Mutating a minibinder against a zinc ribbon protein

The target is a zinc ribbon domain-containing protein from Alphaproteobacteria. The site where our 92-residue minibinder starts out is a helical stretch near the target's C-terminus, with small alanines set among charged side chains.

Target sequence: MDRDASTPPAQKGGASSSAYLHPYACFRCRKSFKRASRANAVLTCPDCGGPSIGLTRKFKPPKRTDIKQWEKVEALVRHGFLFWSLGEPYPETLDQVTAFAQRHAGFIGRERAKRPDAYAQIEAALSDMSGTLK

Starting binder sequence: QRRRALRLVRTIESTSAEEPTLESIAALVRRHLGEAEAERLERGARLRRLQPNTLMLRFRSEDRTIIFFALRDGDGWRGKLFVFRNPAAAAQ

Structure prediction before any mutation:
Amino acid sequence: MDRDASTPPAQKGGASSSAYLHPYACFRCRKSFKRASRANAVLTCPDCGGPSIGLTRKFKPPKRTDIKQWEKVEALVRHGFLFWSLGEPYPETLDQVTAFAQRHAGFIGRERAKRPDAYAQIEAALSDMSGTLK
Amino acid sequence: QRRRALRLVRTIESTSAEEPTLESIAALVRRHLGEAEAERLERGARLRRLQPNTLMLRFRSEDRTIIFFALRDGDGWRGKLFVFRNPAAAAQ
Repeated sequence: MDRDASTPPAQKGGASSSAYLHPYACFRCRKSFKRASRANAVLTCPDCGGPSIGLTRKFKPPKRTDIKQWEKVEALVRHGFLFWSLGEPYPETLDQVTAFAQRHAGFIGRERAKRPDAYAQIEAALSDMSGTLK
Repeated sequence: QRRRALRLVRTIESTSAEEPTLESIAALVRRHLGEAEAERLERGARLRRLQPNTLMLRFRSEDRTIIFFALRDGDGWRGKLFVFRNPAAAAQ
């Protein structure tokens, strides 16, 4: 287990836990950016002003032009994945996502139960990206 | 200041012996947010099963977004209703 799956507290100095950057993904822009704090499950995308979803530090964003991989990532997030290490690799293609989500349904359910406020913010953000105002 | 994301303004917890329905969630909304919001939600929202023990309702109106999660808890259900304020709409 080479990743600390838990959010490790900062050990440096013991004062503030800002030694690590946390990725946020914007599905409208197909971009990722990092912030020092993980306190917010959703932040404003610096490029488009829409929502960006906080993921684990193990998330590796696809290239912006790789639309199929970004669609796969979004589908995984809509199923509740925040890209923790799961003991197997994440799916390579979009059509594998549903079966993958079924295999991990118990884990996802437990994560939602631990962090209902964060998942509500994520679901609200995903609704905003789906809806058009006007 | 620079926030354009939805703002969480209220949470409401509930429990029930029976699995939540669109009608029971609308009743919760009526009690806490009023009749007009409950009617809009009942007409426009869909209750989805995310996992066998997890239900979700997502409803967006002009000025609010409502998320409801229900989790099976033993023989009953625990629910949580989240009310968000949408970003300001464009001028009419």

The binder lays a sheet across this stretch. Its I67, F69, F82 and F84 cover the surface around target A120 and A124, while its R58, R60 and K80 form salt bridges with target E123, D128 and D117, respectively. Every structure and outcome here reflects a computer model's view of the interface, not a laboratory measurement. Each candidate is made from, and compared with, the best binder so far, called the parent.

What happens when T65->I and F69->A are made together in the binder's fourth strand?

Result: The pair is predicted to be strongly deleterious. In the parent, T65 rests on target A124 and F69 covers target Y119 and A120, but the candidate cannot be placed reliably. Losing the large ring is a plausible cause, though its effect cannot be separated from that of the new isoleucine.

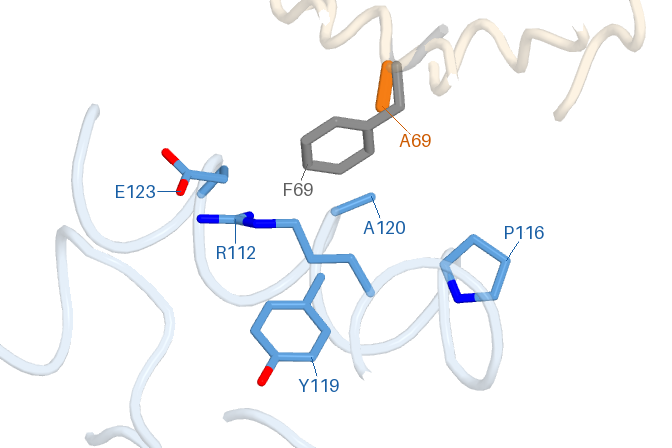
F69->A laid onto the parent's pose, with the old side chain in gray, the new one in orange and target R112, P116, Y119, A120 and E123 in blue. Only one of the repeated predictions is pictured each time, with dashes for its possible hydrogen bonds; the text follows the consensus of the predictions, so the two can differ.

How does the binder fare with I67->A in its fourth strand and F82->A in its fifth?

Result: This candidate is expected to be a much weaker binder. I67 normally lies against target A120, E123 and A124, and F82 against target P116, D117 and A120. With both shortened, no dependable pose emerges. Alanines probably cannot reach a surface that is itself rich in alanine, although either mutation could be chiefly responsible.

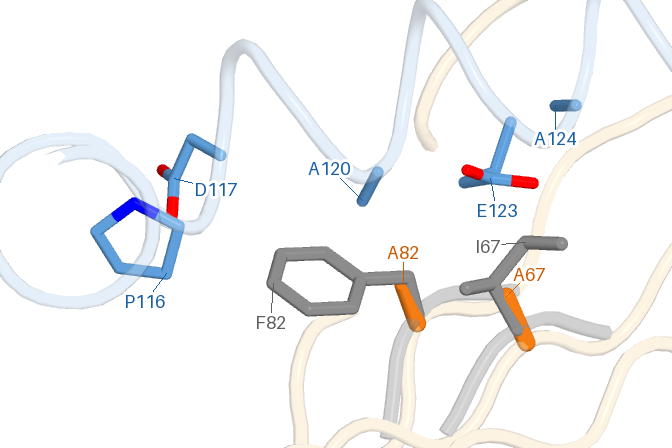
I67->A and F82->A laid onto the parent's pose, with target P116, D117, A120, E123 and A124.

What does reversing a charge in the third strand, R60->E, do?

Result: The prediction is strongly deleterious. The parent's arginine forms a salt bridge with target D128, whereas the candidate has no clear placement. Glutamate would bring one negative charge toward another, so repulsion is a reasonable inference.

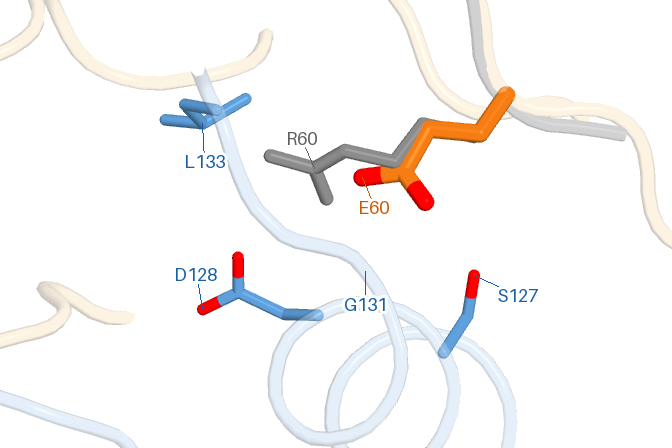
R60->E laid onto the parent's pose, with target S127, D128, G131 and L133.

And what about an uncharged aromatic at the same position, R60->Y?

Result: A much weaker binder is expected here too. Tyrosine cannot form the salt bridge to target D128, and the complex is again uncertain. Charge repulsion cannot explain this one, but the rigid, bulky ring may fit poorly where the flexible arginine sits.

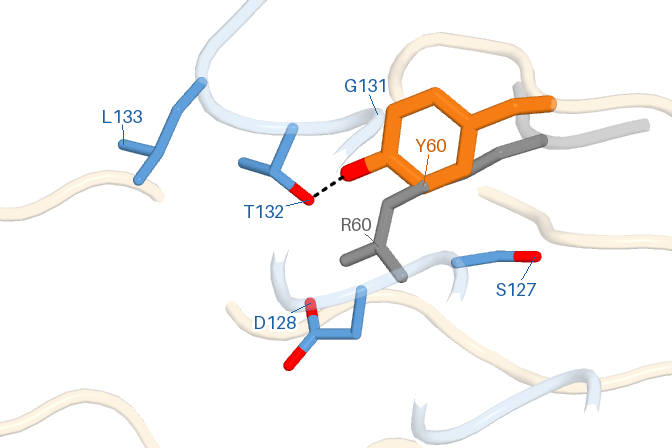
R60->Y beside target S127, D128, G131, T132 and L133.

What follows from L71->H in the fourth strand?

Result: The mutation is predicted to be beneficial, and this candidate becomes the parent. Leucine touches target A113, and histidine keeps that contact while also reaching target R112. A flat, polar ring may suit this edge of the site, beside a charged side chain, better than a purely hydrophobic group does.

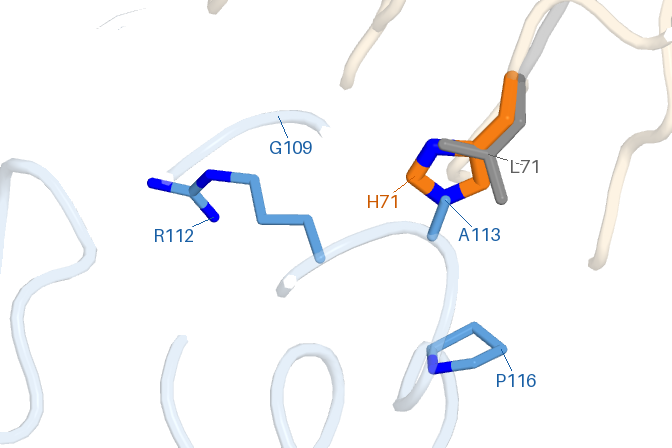
L71->H with the old binder laid onto the new pose, near target G109, R112, A113 and P116.

How does histidine do in the fifth strand, as F82->H?

Result: It is predicted to be strongly deleterious. The smaller, more polar ring still meets target D117 and A120 but gives up target P116, and elsewhere binder Q51 loses touch with target A105. Phenylalanine often stacks well against proline, and histidine seems a poor substitute on this patch.

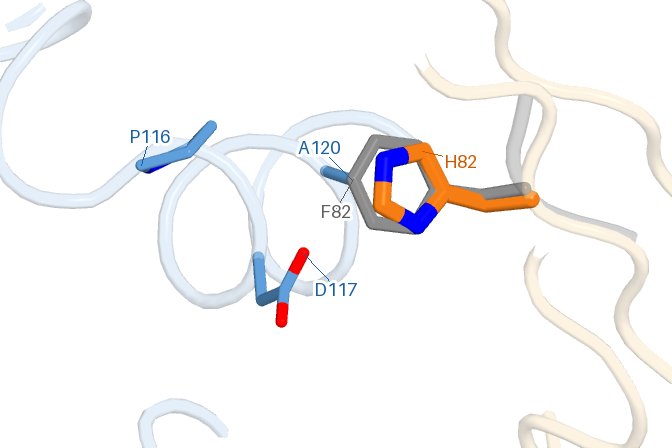
F82->H facing target P116, D117 and A120.

What is the effect of L6->P, in the loop near the binder's N-terminus?

Result: A stronger binder is expected, so P6 joins H71 in the parent. Leucine at this stage contacts target A124 and D128. Proline keeps only the former in this prediction, but its neighbor, binder A5, now settles against target A125. Proline restricts the backbone, and may hold the loop in a shape that suits the target helix.

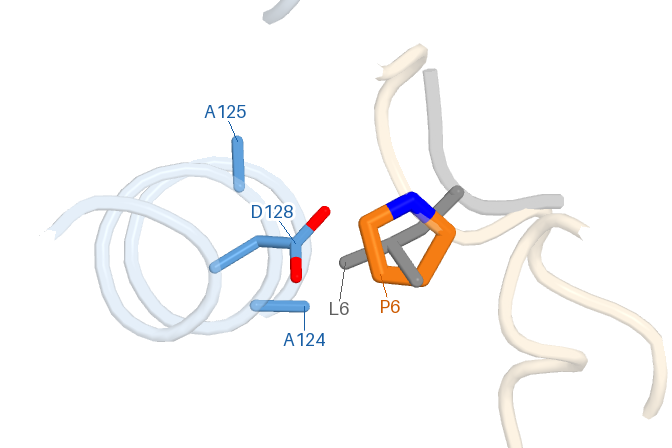
L6->P with target A124, A125 and D128.

Where does Q51->M, in the second strand, leave the binder?

Result: It is expected to be a weaker binder than the parent. Glutamine lies against target A105, I108 and G109 and forms a hydrogen bond to target R112. Methionine touches only target G106 and G109. It retains a long side chain without the amide that makes the bond, which may be a poor trade here.

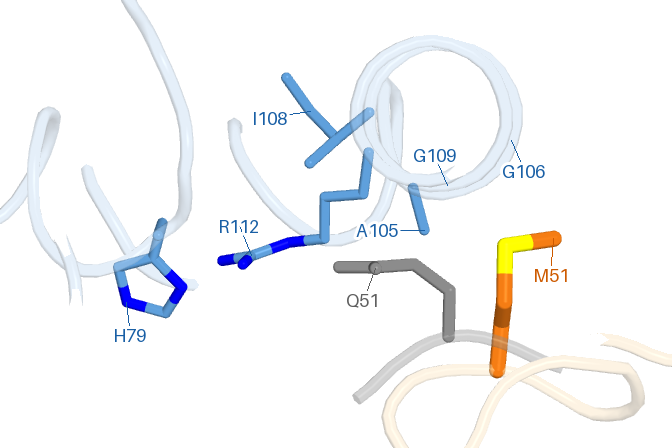
Q51->M among target H79, A105, G106, I108, G109 and R112.

What if a fifth-strand side chain is removed altogether, with F82->G?

Result: The change is predicted to be highly deleterious. Nothing remains of the ring that covers target P116, D117 and A120, and the binder finds no convincing position. Glycine also tends to destabilize strands, so both lost packing and a looser sheet could contribute.

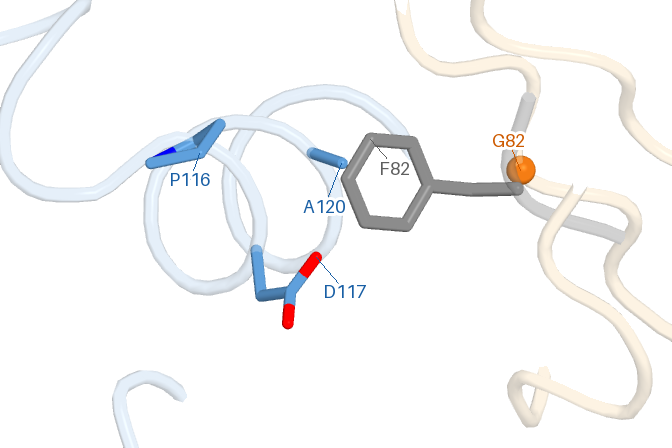
F82->G opposite target P116, D117 and A120.

How do A5->I in the N-terminal loop and Q51->A in the second strand work out together?

Result: The combination is predicted to be beneficial, and both mutations pass into the parent. Where A5 touches target A125, isoleucine reaches V42, L43 and P51 on the target's strands. Binder R4 also gains contact with target G49, binder P6 with target A125, and binder P87 with target D128. Meanwhile, A51 only grazes target A105, giving up glutamine's hydrogen bond and most of its packing. The new hydrophobic patch plausibly outweighs that loss, but neither mutation is tested alone.

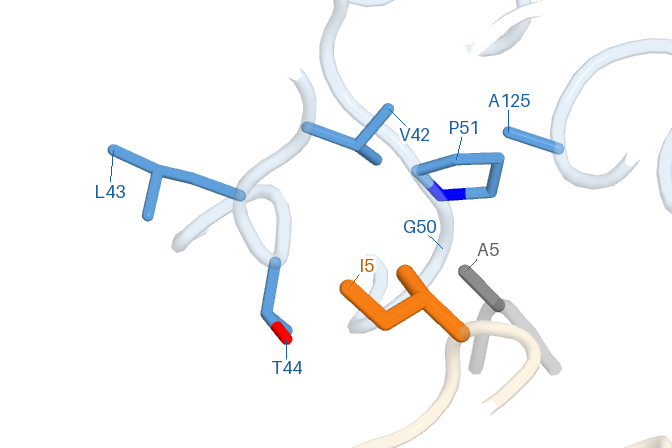
A5->I with target V42, L43, T44, G50, P51 and A125.

What comes of pairing L50->F in the second strand with R60->L in the third?

Result: The pair is predicted to be neutral, and the parent stays. Phenylalanine meets target R112 just as L50 does. L60 keeps arginine's contact with target S127 but loses target D128, salt bridge included. That bridge therefore seems dispensable in this setting. Leucine may mimic arginine's aliphatic stem better than glutamate or tyrosine can, or F50 and the mutations already adopted may compensate.

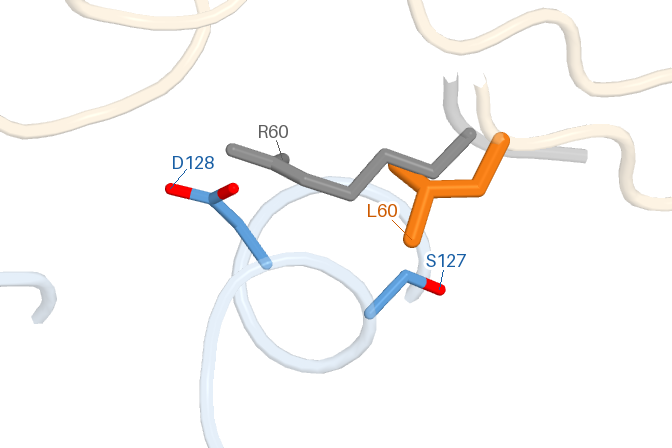
R60->L next to target S127 and D128.

How does the binder respond to F84->S in its fifth strand?

Result: Binding is expected to be far weaker. The parent's ring spreads over target A120, Q121 and A124, while the serine candidate has no trustworthy pose. A short, polar side chain probably leaves those alanines uncovered in the middle of the interface.

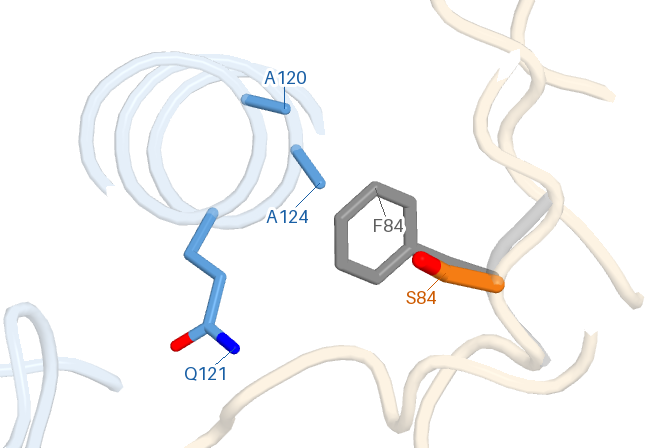
F84->S laid onto the parent's pose, with target A120, Q121 and A124.

What happens with F82->I in the fifth strand plus P87->A in the loop that follows?

Result: Together they are predicted to be strongly deleterious. Isoleucine holds on to target A120 but loses target P116 and D117. A87 replaces proline's packing on target D128 with a backbone hydrogen bond, and binder K80 now touches target P116. The two effects cannot be separated, but the outcome fits the other mutations at position 82 and suggests that hydrophobicity alone is not enough there.

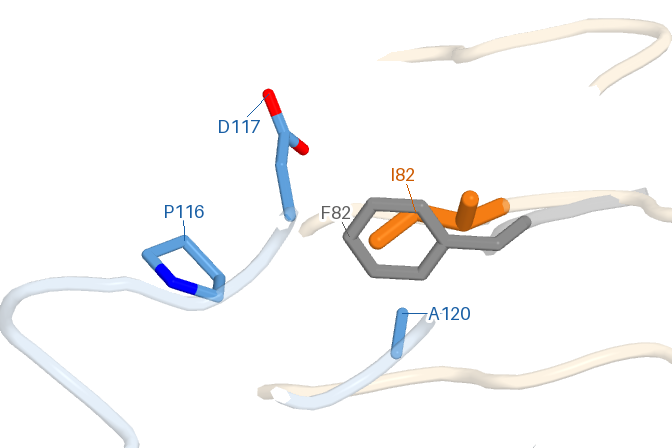
F82->I alongside target P116, D117 and A120.

What does lengthening an acidic side chain in the fourth strand, D73->E, do?

Result: The mutation is predicted to be neutral and is not kept. Neither residue makes lasting contact with the target, which probably explains the indifference. Binder P6, which touches target D128 in the current parent, loses that contact at no evident cost.

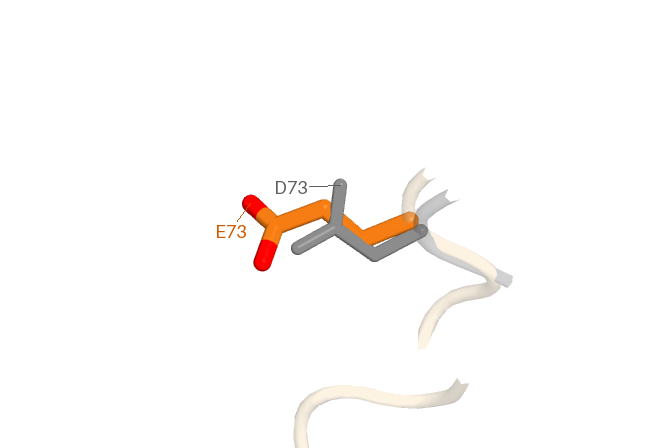
D73->E, with no target residue close enough to be drawn.

What about a charge reversal in the binder's second helix, E42->R?

Result: This candidate is expected to bind about as well as the parent, which is retained. Neither glutamate nor arginine engages the target steadily, so the charge at this position appears to matter little.

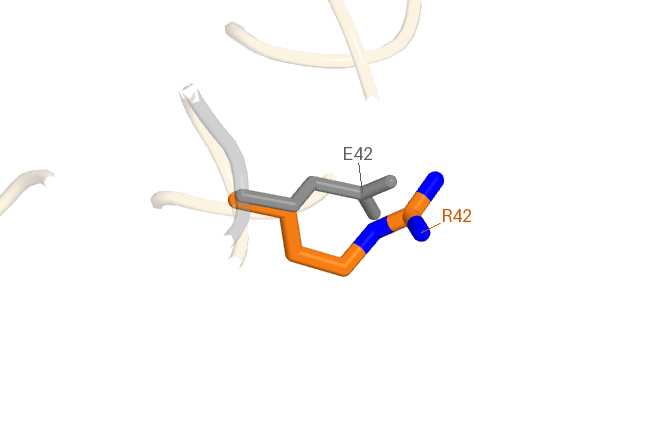
E42->R, with no target residue near enough to show.

How does T65->Q in the fourth strand turn out?

Result: The prediction is neutral, and the parent keeps its threonine. Both side chains rest on target A124, and glutamine adds a hydrogen bond to that residue's backbone. The contacts do not explain why this brings no gain, though the cost of removing water from a flexible amide and fixing it in place may offset the bond.

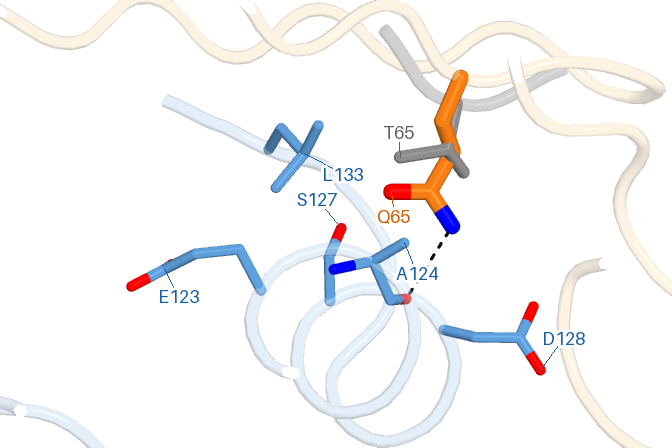
T65->Q with target E123, A124, S127, D128 and L133.

The best design overall carries A5->I, L6->P, Q51->A and L71->H. Its interface is predicted with confidence, and it is expected to be a much stronger binder than the starting design.

Final binder sequence: QRRRIPRLVRTIESTSAEEPTLESIAALVRRHLGEAEAERLERGARLRRLAPNTLMLRFRSEDRTIIFFAHRDGDGWRGKLFVFRNPAAAAQ

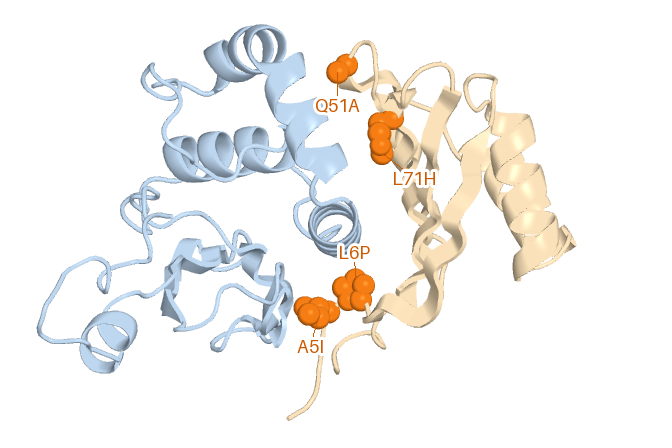
The whole final complex, with the target in pale blue, the binder in pale orange and the side chains that differ from the start as orange spheres.

For this target, the predictions favor a sheet of large hydrophobic side chains over the helical surface from target P116 to A124. The clearest cases are binder F82 and F84, where phenylalanine is preferred to every replacement tried. Binder I67 and F69 belong to the same core, though the evidence for them comes only from paired mutations.

Around that core, the favored design sets binder R58, R60 and K80 against target E123, D128 and D117, and places a histidine at position 71 near target A113. It also has proline at position 6 and an isoleucine at position 5, adopted together with A51, that extends the interface to target V42, L43 and P51.

The predictions argue against small or polar residues in place of the core phenylalanines, against methionine at binder position 51, and against glutamate or tyrosine at position 60, although leucine is tolerated there alongside F50. The mutations tried away from the interface, at binder positions 42 and 73, bring no predicted gain, and neither does an added hydrogen bond from position 65.